# An antibody Fv against a cohesin domain-containing protein

The target was a cohesin domain-containing protein from Acidobacteriota.

Target sequence: MTQPAGSTFAVNVLLTGAQNVYSVPLQVSYDPKVLQVVNVSNGGLLSQDGQAVALVHRDDEQSGALQITATRPPGSAGISGQGAVVTLTFMAKASGQSTLTISKGGAKDPSMQSLPVSGAVATVTVQ

Starting Fv, numbered sequentially along each chain (H: heavy, L: light, target residues unprefixed): VH: DVQLQESGPGLVKPSQSLSLTCSVTGYSITSGGFWNWIRQFPGNKLEWMGYIRDDGSTRYNPSLKNRVSITRDTSKNQFFLKLNSVTAEDTARYYCTRIYPAFDYWGQGTLVTVSA VL: DIVMTQSQKFMSTSVGDRVSITCKASQNIDTQLAWYQQKPGQSPKLLIYSASNRYTGVPDRFTGSGSGTDFTLTINNMKSEDLADYFCQQSNQYPFTFGAGTKLELK

Predicted starting complex, target first:
């Protein structure tokens, strides 16, 4: 995708084929010379039954590593389906190209057992 | 906290150049951001004119590219608009603004009238 | 250039109403849309960025929605201080462009 420098844009982190998902801890890698994280918001998948989602995130701007954990309420069942787990809002700060990768993806069921998750990669070009 | 203030002549004759200064306080123009000029015509139409980045690089609205230049003086924390060969159609209120995450800080604007 | 159309130049409303202001882009801009409020004699103020994100200090009665070409700014529980001009603006492509504005008036 191509973005003007000075623009702000959104990227969804998708999870497909989710079964019994309770918590999604993940890391998003980006080039901090090209992009800046502006916001991390609920994507809707984990709240599709109306339950709130606890969304904790920390951005290391020096390394371009954004740590995220999205978790359903304590004691709730897992969610099955497909959709956005989180929405990432970036600002395009400099001309160049940045890859967005899930460098440590995962999902947990309500018993905190690991579930298989495919990583995702996107490329953003800033003019 | 961050404040932008436009200054410059309010009256310019046709075919001359319009020159405006934006003075920035509370934030360094080299510490980040996109430093823009936007004008508002009679009738409220807004037009983005261009920006100078924190690194000094510039981008201009193509409709103005041969007439507009944006420069800065980092020691005074100021950036400037120059618009050449003005006509009555350039009469507008000129704002300086910053982007992060959109146009979040605006000066109060300065009216520039182009009249013979 | 991407043309931003606000088809309602004027809207009459009453305090307490729910008001929806629309903006249409001439091509897909994903969610790269901002909304601004401008009161008479004042500079524009940022309300919403990235279609739906409220800027800091903006009351939660202002909500933005939409993607692609059709966007809406909604004011729930309209207050007299919300009487202003409202502009949409896209940042999907250079040059950045604005809608012509919608003036919200008390009926």
């Amino acid at each position: 995708m191509t973005q003007p420098a000075g623009s702000t844009f959104a990227v969804n982190v998708l999870l497909t084929g989710a079964q019994n998902v309770y918590s999604v801890p993940l890391q998003v890698s980006y080039d901090p010379k090209v992009l800046q994280v502006v916001n991390v918001s609920n994507g809707g998948l984990l709240s599709q039954d109306g339950q709130a989602v606890a969304l904790v995130h920390r951005d290391d701007e020096q390394s371009g590593a954004l740590q995220i954990t999205a978790t359903r309420p304590p004691g709730s069942a897992g969610i099955s389906g497909q959709g956005a787990v989180v929405t990432l809002t970036f600002m395009a700060k400099a001309s160049g190209q940045s890859t967005l990768t899930i460098s440590k993806g995962g999902a947990k069921d309500p018993s905190m057992q690991s579930l298989p998750v495919s990583g995702a990669v996107a490329t953003v070009t800033v003019q | 906290d961050v404040q932008l203030q436009e200054s410059g002549p309010g009256l310019v004759k046709p075919s001359q150049s319009l020159s405006l200064t934006c003075s920035v306080t509370g934030y360094s123009i080299t510490s980040g951001g996109f430093w823009n000029w936007i004008r508002q015509f009679p009738g409220n139409k807004l037009e983005w004119m261009g920006y100078i980045r924190d690194d000094g690089s510039t981008r201009y609205n193509p409709s103005l590219k041969n007439r507009v230049s944006i420069t800065r003086d980092t020691s005074k924390n100021q950036f400037f608009l120059k618009l050449n060969s003005v006509t009555a159609e350039d009469t507008a209120r000129y704002y300086c603004t910053r982007i992060y995450p959109a146009f979040d800080y605006w000066g109060q604007g300065t009216l520039v009238t182009v009249s013979a | 250039d991407i043309v931003m159309t606000q088809s309602q130049k004027f809207m009459s409303t009453s305090v307490g109403d729910r008001v929806s202001i629309t903006c249409k882009a001439s091509q897909n801009i994903d969610t790269q849309l901002a909304w601004y409020q401008q009161k008479p004699g004042q500079s524009p103020k940022l309300l919403i960025y990235s279609a739906s994100n409220r800027y800091t200090g903006v009351p939660d009665r202002f909500t933005g929605s939409g993607s692609g070409t059709d966007f809406t700014l909604t004011i729930n529980n309209m207050k007299s201080e919300d009487l202003a001009d409202y502009f949409c603006q896209q940042s999907n492509q250079y040059p950045f462009t604005f809608g012509a504005g919608t003036k919200l008036e008390l009926k």

All structures and outcomes here were computed, and none was measured.

## CDR-L3 and its neighbours

The first mutant carried L:Phe96→Tyr, adding a hydroxyl to a ring that lay against the target's Pro4. Predicted binding was far weaker than for the starting Fv. No reliable pose emerged, perhaps because this spot tolerated extra size or polarity poorly.

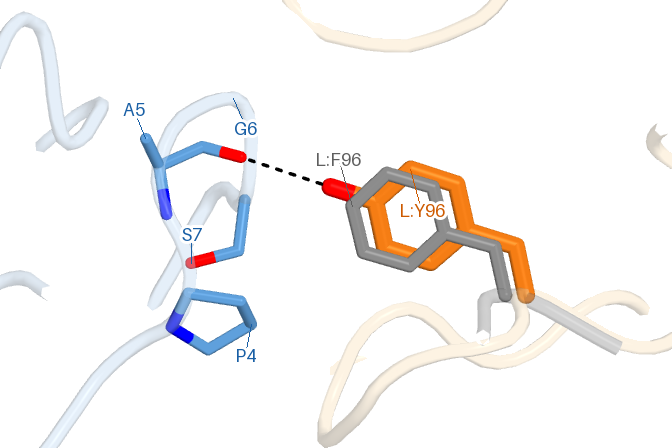
L:Phe96→Tyr near Pro4 to Ser7, with the old side chain gray, the new one orange and target residues blue. The close-ups each come from a single predicted structure, whose polar contacts are dashed; some don't hold up in repeat predictions, and the text doesn't count them.

Next came H:Phe34→Tyr, H:Tyr100→Ile and L:Phe96→Leu. H:Phe34 had covered Ala5, Gly6 and Lys93, H:Tyr100 had hydrogen-bonded to Gln36 and touched Met91, and L:Phe96 had met Pro4. The mutant came out far behind in the prediction. Its placement was uncertain, and no single ring change could be blamed.

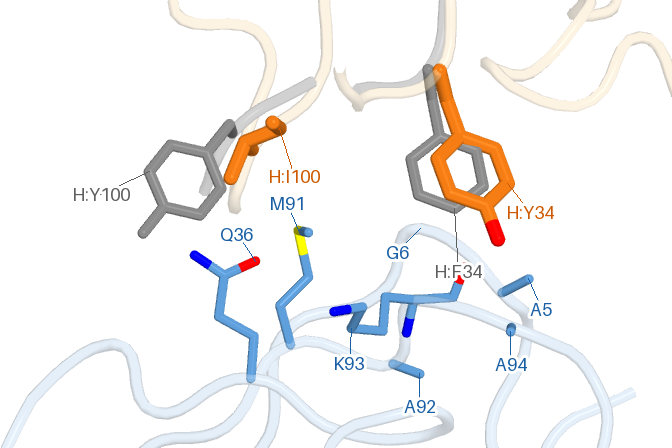
H:Phe34→Tyr and H:Tyr100→Ile overlaid on the earlier pose, near Gln36, Met91 and Lys93.

H:Ile99→Phe, H:Tyr100→Leu and L:Gln32→Tyr replaced the residues contacting Gly6, Gln36 and Met91, and Gln3 and Phe9, respectively. The modelled interaction got much weaker. There was no dependable pose, though crowding by the new rings or lost hydrogen bonds to both target glutamines seemed plausible.

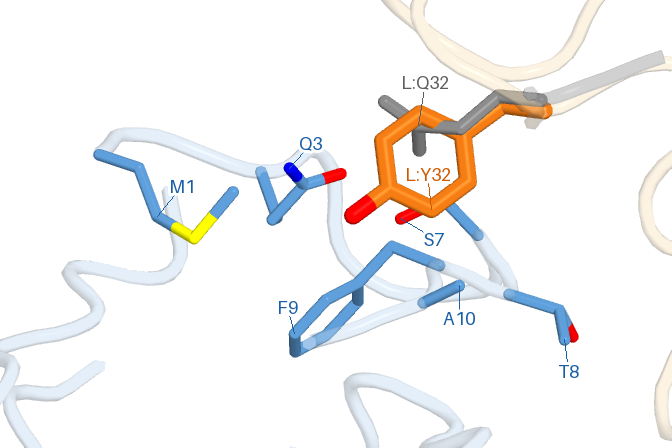
L:Gln32→Tyr overlaid on the earlier pose, near Gln3 and Phe9.

L:Asn92→Arg changed a residue that only grazed Pro4. Predicted binding was stronger, and this mutant replaced the starting Fv as the working design. The arginine hydrogen-bonded to the backbone of Thr2, probably because its longer side chain could deliver a donor where asparagine could not.

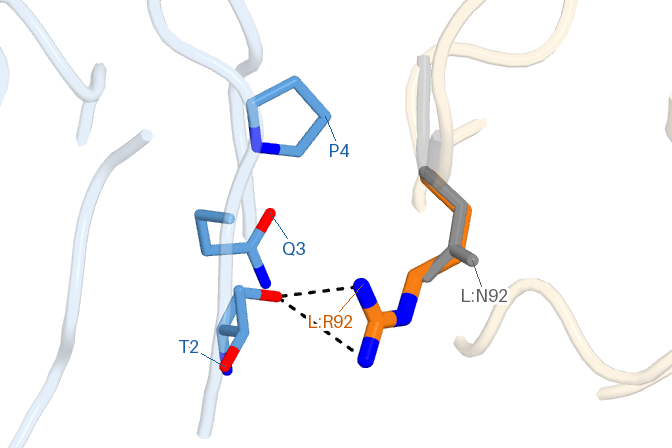
L:Asn92→Arg beside Thr2, Gln3 and Pro4.

## The CDR2 loops and the light-chain face

H:Arg53→Phe, L:Ser50→Asn and L:Asn53→Phe came together. The arginine had bonded to the Lys93 backbone and touched Ala94, while L:Ser50 had skimmed Thr8 to Ala10 and Thr89, and L:Asn53 had brushed Asn39 and Thr89. The combination was expected to reduce affinity sharply. All the new side chains found packing partners, but the Lys93 hydrogen bond disappeared and H:Tyr100 left Val38. Added contact apparently did not make up for the disturbance.

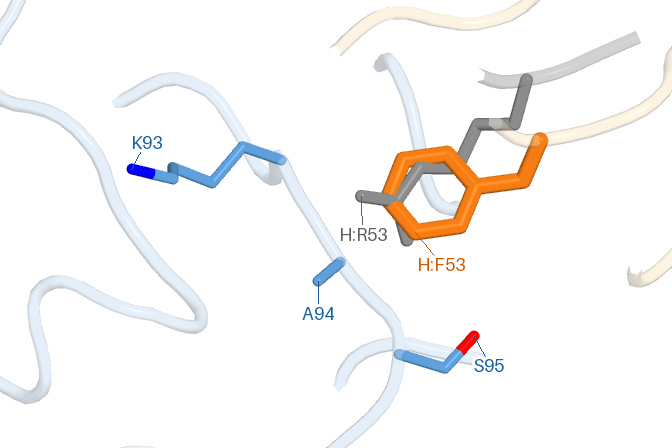
H:Arg53→Phe beside Lys93, Ala94 and Ser95.

L:Thr31→Met, L:Ser91→His and L:Tyr94→Met altered a faint contact with Ala10, a contact with Ser7, and a tyrosine that covered Pro4 while bonding to the Ala5 and Gln127 backbones. This mutant fell far behind in the prediction. The replacements still met Ala10, Ser7 and Pro4, but the tyrosine's hydrogen bonds were gone, H:Ile99 lost Gly6 and L:Phe96 lost Pro4. These losses probably outweighed new backbone bonds from H:Tyr51 and L:Gln32.

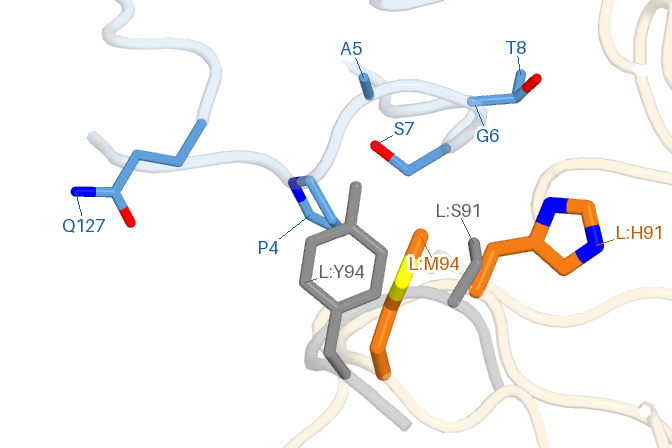
L:Ser91→His and L:Tyr94→Met near Pro4, Ala5, Ser7 and Gln127.

## The heavy-chain loops and the rim at Thr89

The next mutant combined H:Gly32→Val, H:Ile99→Thr and H:Pro101→Ala. The glycine had no lasting contact, the isoleucine lay on Gly6, and the proline touched Val38 while its backbone bonded to Thr8. The modelled interaction got stronger, and all three mutations entered the working design. H:Thr99 and H:Ala101 kept the old contacts, H:Val32 lightly met Gln36, Met91 and Lys93, and H:Tyr51 gained a bond to the Ala5 backbone. The loops may have settled into a closer fit, though this mutant alone could not say which mutation mattered.

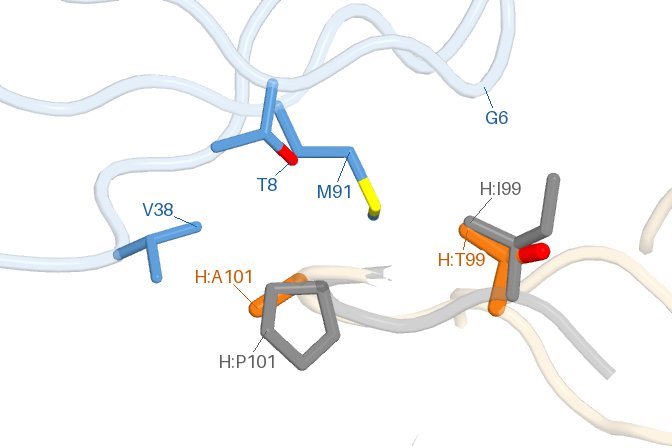
H:Pro101→Ala and H:Ile99→Thr near Gly6, Thr8 and Val38.

L:Asn53→Ile replaced an amide that by then hydrogen-bonded to Thr89. Predicted binding was essentially unchanged, so the asparagine stayed. Isoleucine rested against Asn39 and Thr89 while L:Tyr49 lost Thr89, suggesting a roughly even trade of contacts.

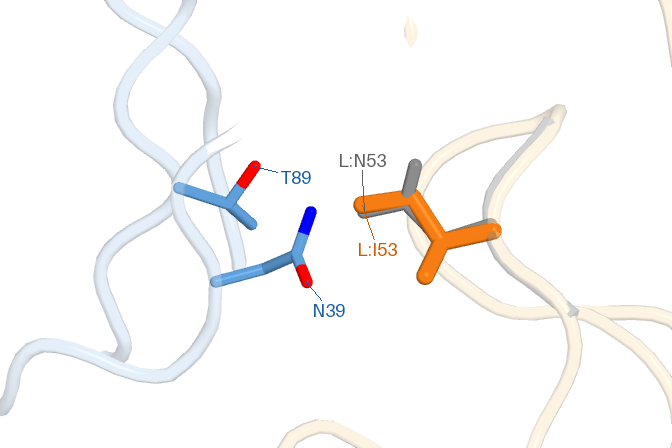
L:Asn53→Ile beside Asn39 and Thr89.

H:Val32→Asn, H:Phe34→Ser and L:Asn53→Ala changed the valine near Gln36, the ring spanning Ala5, Gly6, Met91 and Lys93, and the amide bonded to Thr89. Predicted binding was much weaker. The Fv could not be placed reliably; losing the broad phenylalanine surface was a likely cause, but was not tested alone.

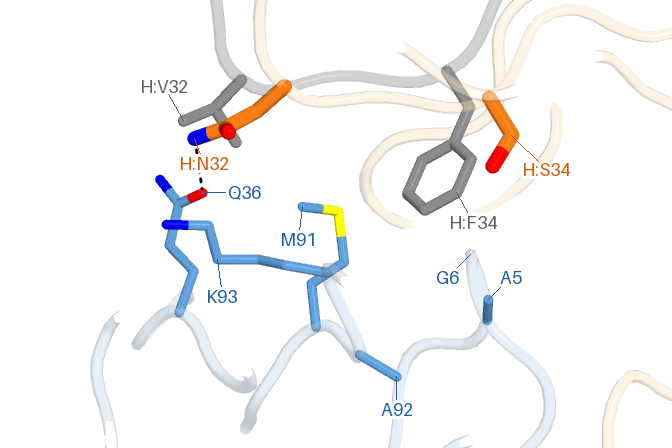
H:Phe34→Ser and H:Val32→Asn near Ala5, Gln36, Met91 and Lys93.

H:Thr99→Val, H:Tyr100→Glu and L:Arg92→Leu exchanged the partners of Gly6, of Gln36 and Met91, and of Thr2. The mutant came out far behind in the prediction, with no convincing pose. Leucine's side chain could not donate the arginine's hydrogen bond, and a carboxylate may have been costly beside the nonpolar Met91.

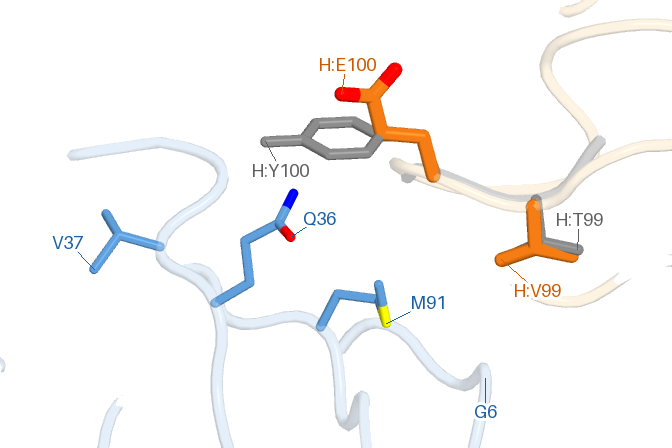
H:Tyr100→Glu and H:Thr99→Val near Gly6, Gln36 and Met91.

H:Val32→Gly restored the original residue where valine had brushed Gln36, Met91 and Lys93. The reversion was expected to reduce affinity. Glycine made no stable contact, H:Tyr51 lost its Ala5 bond and H:Tyr100 left Met91, while bonding to Thr8 shifted from H:Ala101 to H:Ala102 and L:Ser91. The valine therefore contributed in this background, perhaps by positioning its neighbours.

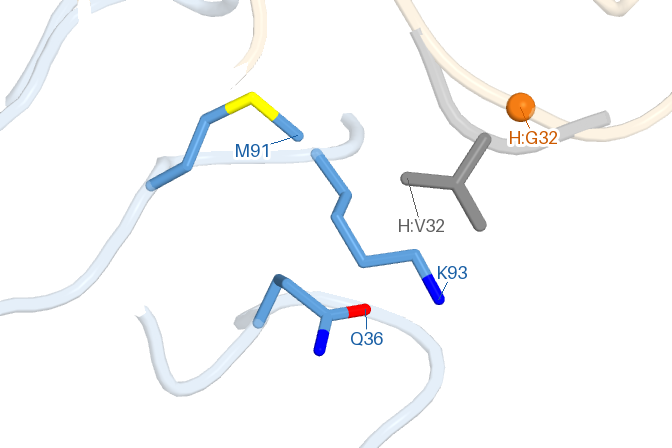
H:Val32→Gly beside Gln36, Met91 and Lys93.

H:Tyr51→Asp replaced the ring that lay on Ala5 and bonded to its backbone. The modelled interaction got weaker. Aspartate, presumably too short, made no sustained contact. H:Arg59 took up Ala5, but H:Tyr100 lost Met91, H:Ala101 its Thr8 bond and L:Tyr94 its hold on Pro4.

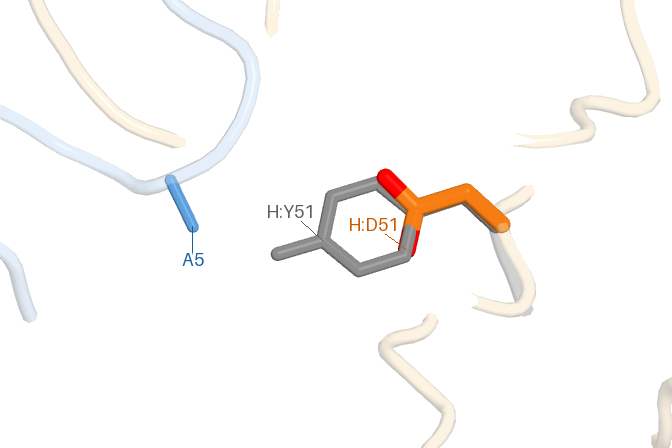
H:Tyr51→Asp beside Ala5.

H:Phe34→Leu, H:Arg53→Phe and L:Arg92→Lys changed the ring bridging Ala5 and Gly6 to Met91 and Lys93, and the arginines bonded to the Lys93 and Thr2 backbones. Predicted binding was weaker. Leucine kept only Ala5 and Gly6, phenylalanine lay against Ala5 and Ala94, and lysine merely grazed Pro4. Both backbone bonds vanished, as did the bond from H:Tyr100 to Gln36, and any of these losses could have contributed.

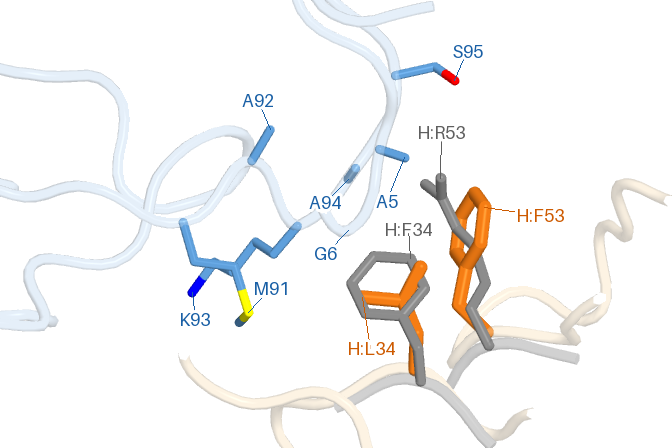
H:Phe34→Leu and H:Arg53→Phe near Ala5, Gly6, Lys93 and Ala94.

## Along the target's N-terminal segment

L:Phe96→Tyr was tried again in the current working design, where the ring still rested on Pro4. The mutant came out far behind in the prediction. This time it had a pose: tyrosine kept Pro4 and bonded to the Ala5 and Ser7 backbones, while H:Tyr51 lost its Ala5 bond. The hydroxyl may have been costly to accommodate, but the contacts did not explain so large a drop.

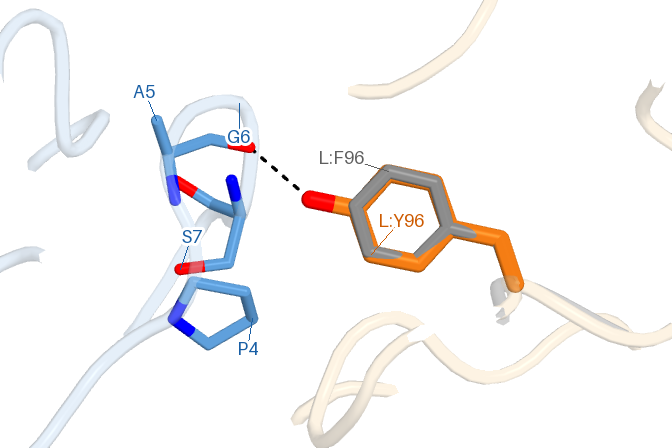
L:Phe96→Tyr beside Pro4, Ala5 and Ser7.

H:Arg53→Thr, L:Gln32→Asn and L:Ala51→Ile replaced the arginine at Lys93 and Ala94, the glutamine at Gln3 and Phe9, and an alanine with no regular target partner. The combination was expected to enhance affinity and became the working design. L:Asn32 kept the Gln3 bond, while neither H:Thr53 nor L:Ile51 held a contact. Elsewhere, L:Thr31 bonded to the Ala10 backbone, H:Val32 settled against Lys93, the Thr8 bond moved to H:Ala102, and H:Tyr100 left Met91. The benefit was probably indirect and could not be assigned to one mutation.

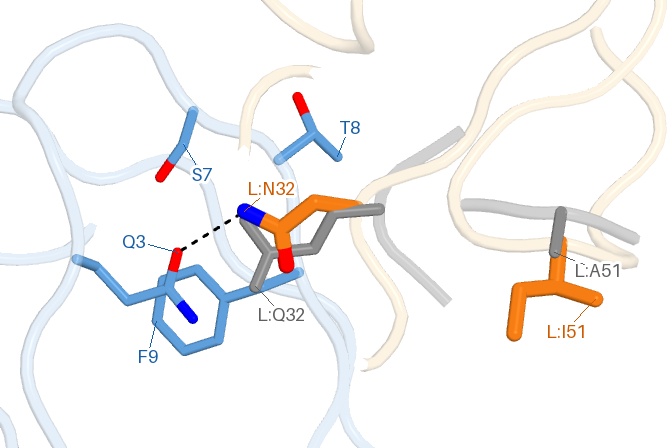
L:Gln32→Asn and L:Ala51→Ile with Gln3, Thr8 and Phe9.

H:Tyr51→Phe, L:Thr31→Trp and L:Tyr49→Ala changed the residues bonded to the Ala5 and Ala10 backbones and a framework ring covering Val38, Asn39 and Thr89. The modelled interaction got far weaker. Tryptophan spread across Phe9, Ala10, Asn12 and Thr87, and phenylalanine stayed on Ala5. However, both backbone bonds, the framework ring's packing and the L:Asn53 bond to Thr89 were lost, apparently more than the new surface could repay.

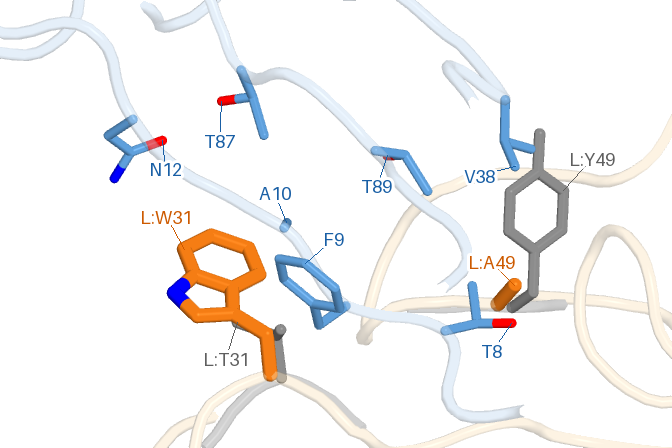
L:Thr31→Trp and L:Tyr49→Ala near Ala10, Val38 and Thr89.

H:Phe34→Thr, L:Asn53→Ser and L:Phe96→His put smaller polar residues in place of the ring spanning Ala5 and Met91, the amide bonded to Thr89, and the ring on Pro4 and Gly6. Predicted binding was far weaker, and no trustworthy pose was found. Losing nonpolar surface at both phenylalanines was a plausible cause.

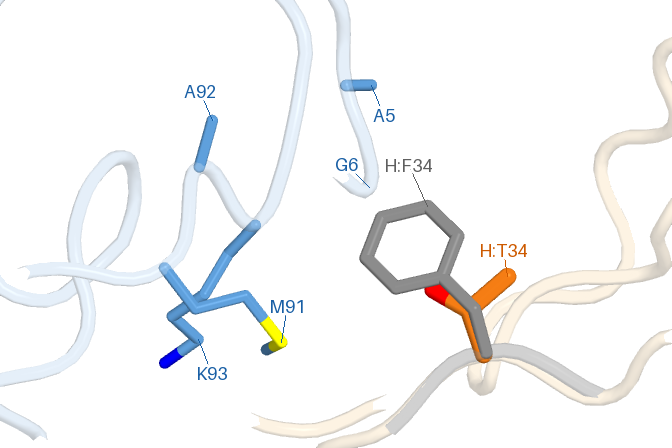
H:Phe34→Thr overlaid on the earlier pose, near Ala5, Gly6, Met91 and Lys93.

## The whole interface

The best design came out far ahead of the start in the prediction, with a confidently modelled interface. It carried H:Gly32→Val, H:Arg53→Thr, H:Ile99→Thr, H:Pro101→Ala, L:Gln32→Asn, L:Ala51→Ile and L:Asn92→Arg.

Final sequence: VH: DVQLQESGPGLVKPSQSLSLTCSVTGYSITSVGFWNWIRQFPGNKLEWMGYITDDGSTRYNPSLKNRVSITRDTSKNQFFLKLNSVTAEDTARYYCTRTYAAFDYWGQGTLVTVSA VL: DIVMTQSQKFMSTSVGDRVSITCKASQNIDTNLAWYQQKPGQSPKLLIYSISNRYTGVPDRFTGSGSGTDFTLTINNMKSEDLADYFCQQSRQYPFTFGAGTKLELK

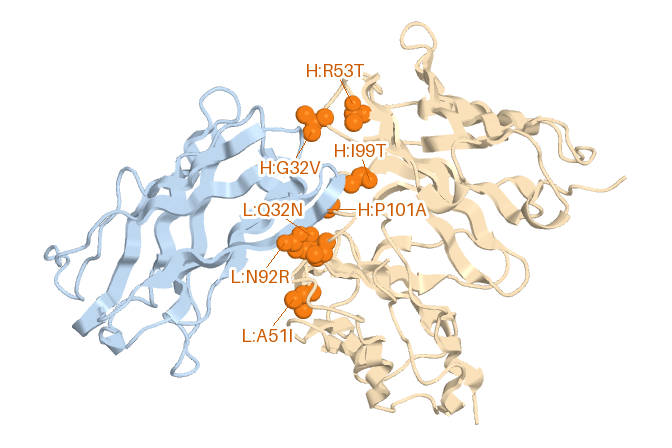
The final complex, with the target pale blue, the binder pale orange and the mutated side chains as orange spheres.

The predictions favored aromatic cover around the target's Pro4 to Gly6: phenylalanine at H:34 and L:96, and tyrosine at H:51 and L:94, where the hydroxyls could reach backbone. H:Tyr100 and L:Tyr49 covered the strands around Gln36, Val38 and Thr89. Among these rings, only H:Tyr51 and L:Phe96 were tested individually.

They also favored hydrogen bonds along the N-terminal segment, from a long donor at L:92, an amide at L:32, small hydroxyl residues at L:31 and L:91, and the CDR-H3 backbone. Valine was preferred to glycine at H:32. L:53 accepted asparagine or isoleucine, and H:Arg53 was dispensable in one combination.

The predictions argued against tyrosine at L:96, against trading the interface rings for smaller or charged residues, and against adding bulk at the expense of hydrogen bonds to the target's backbone.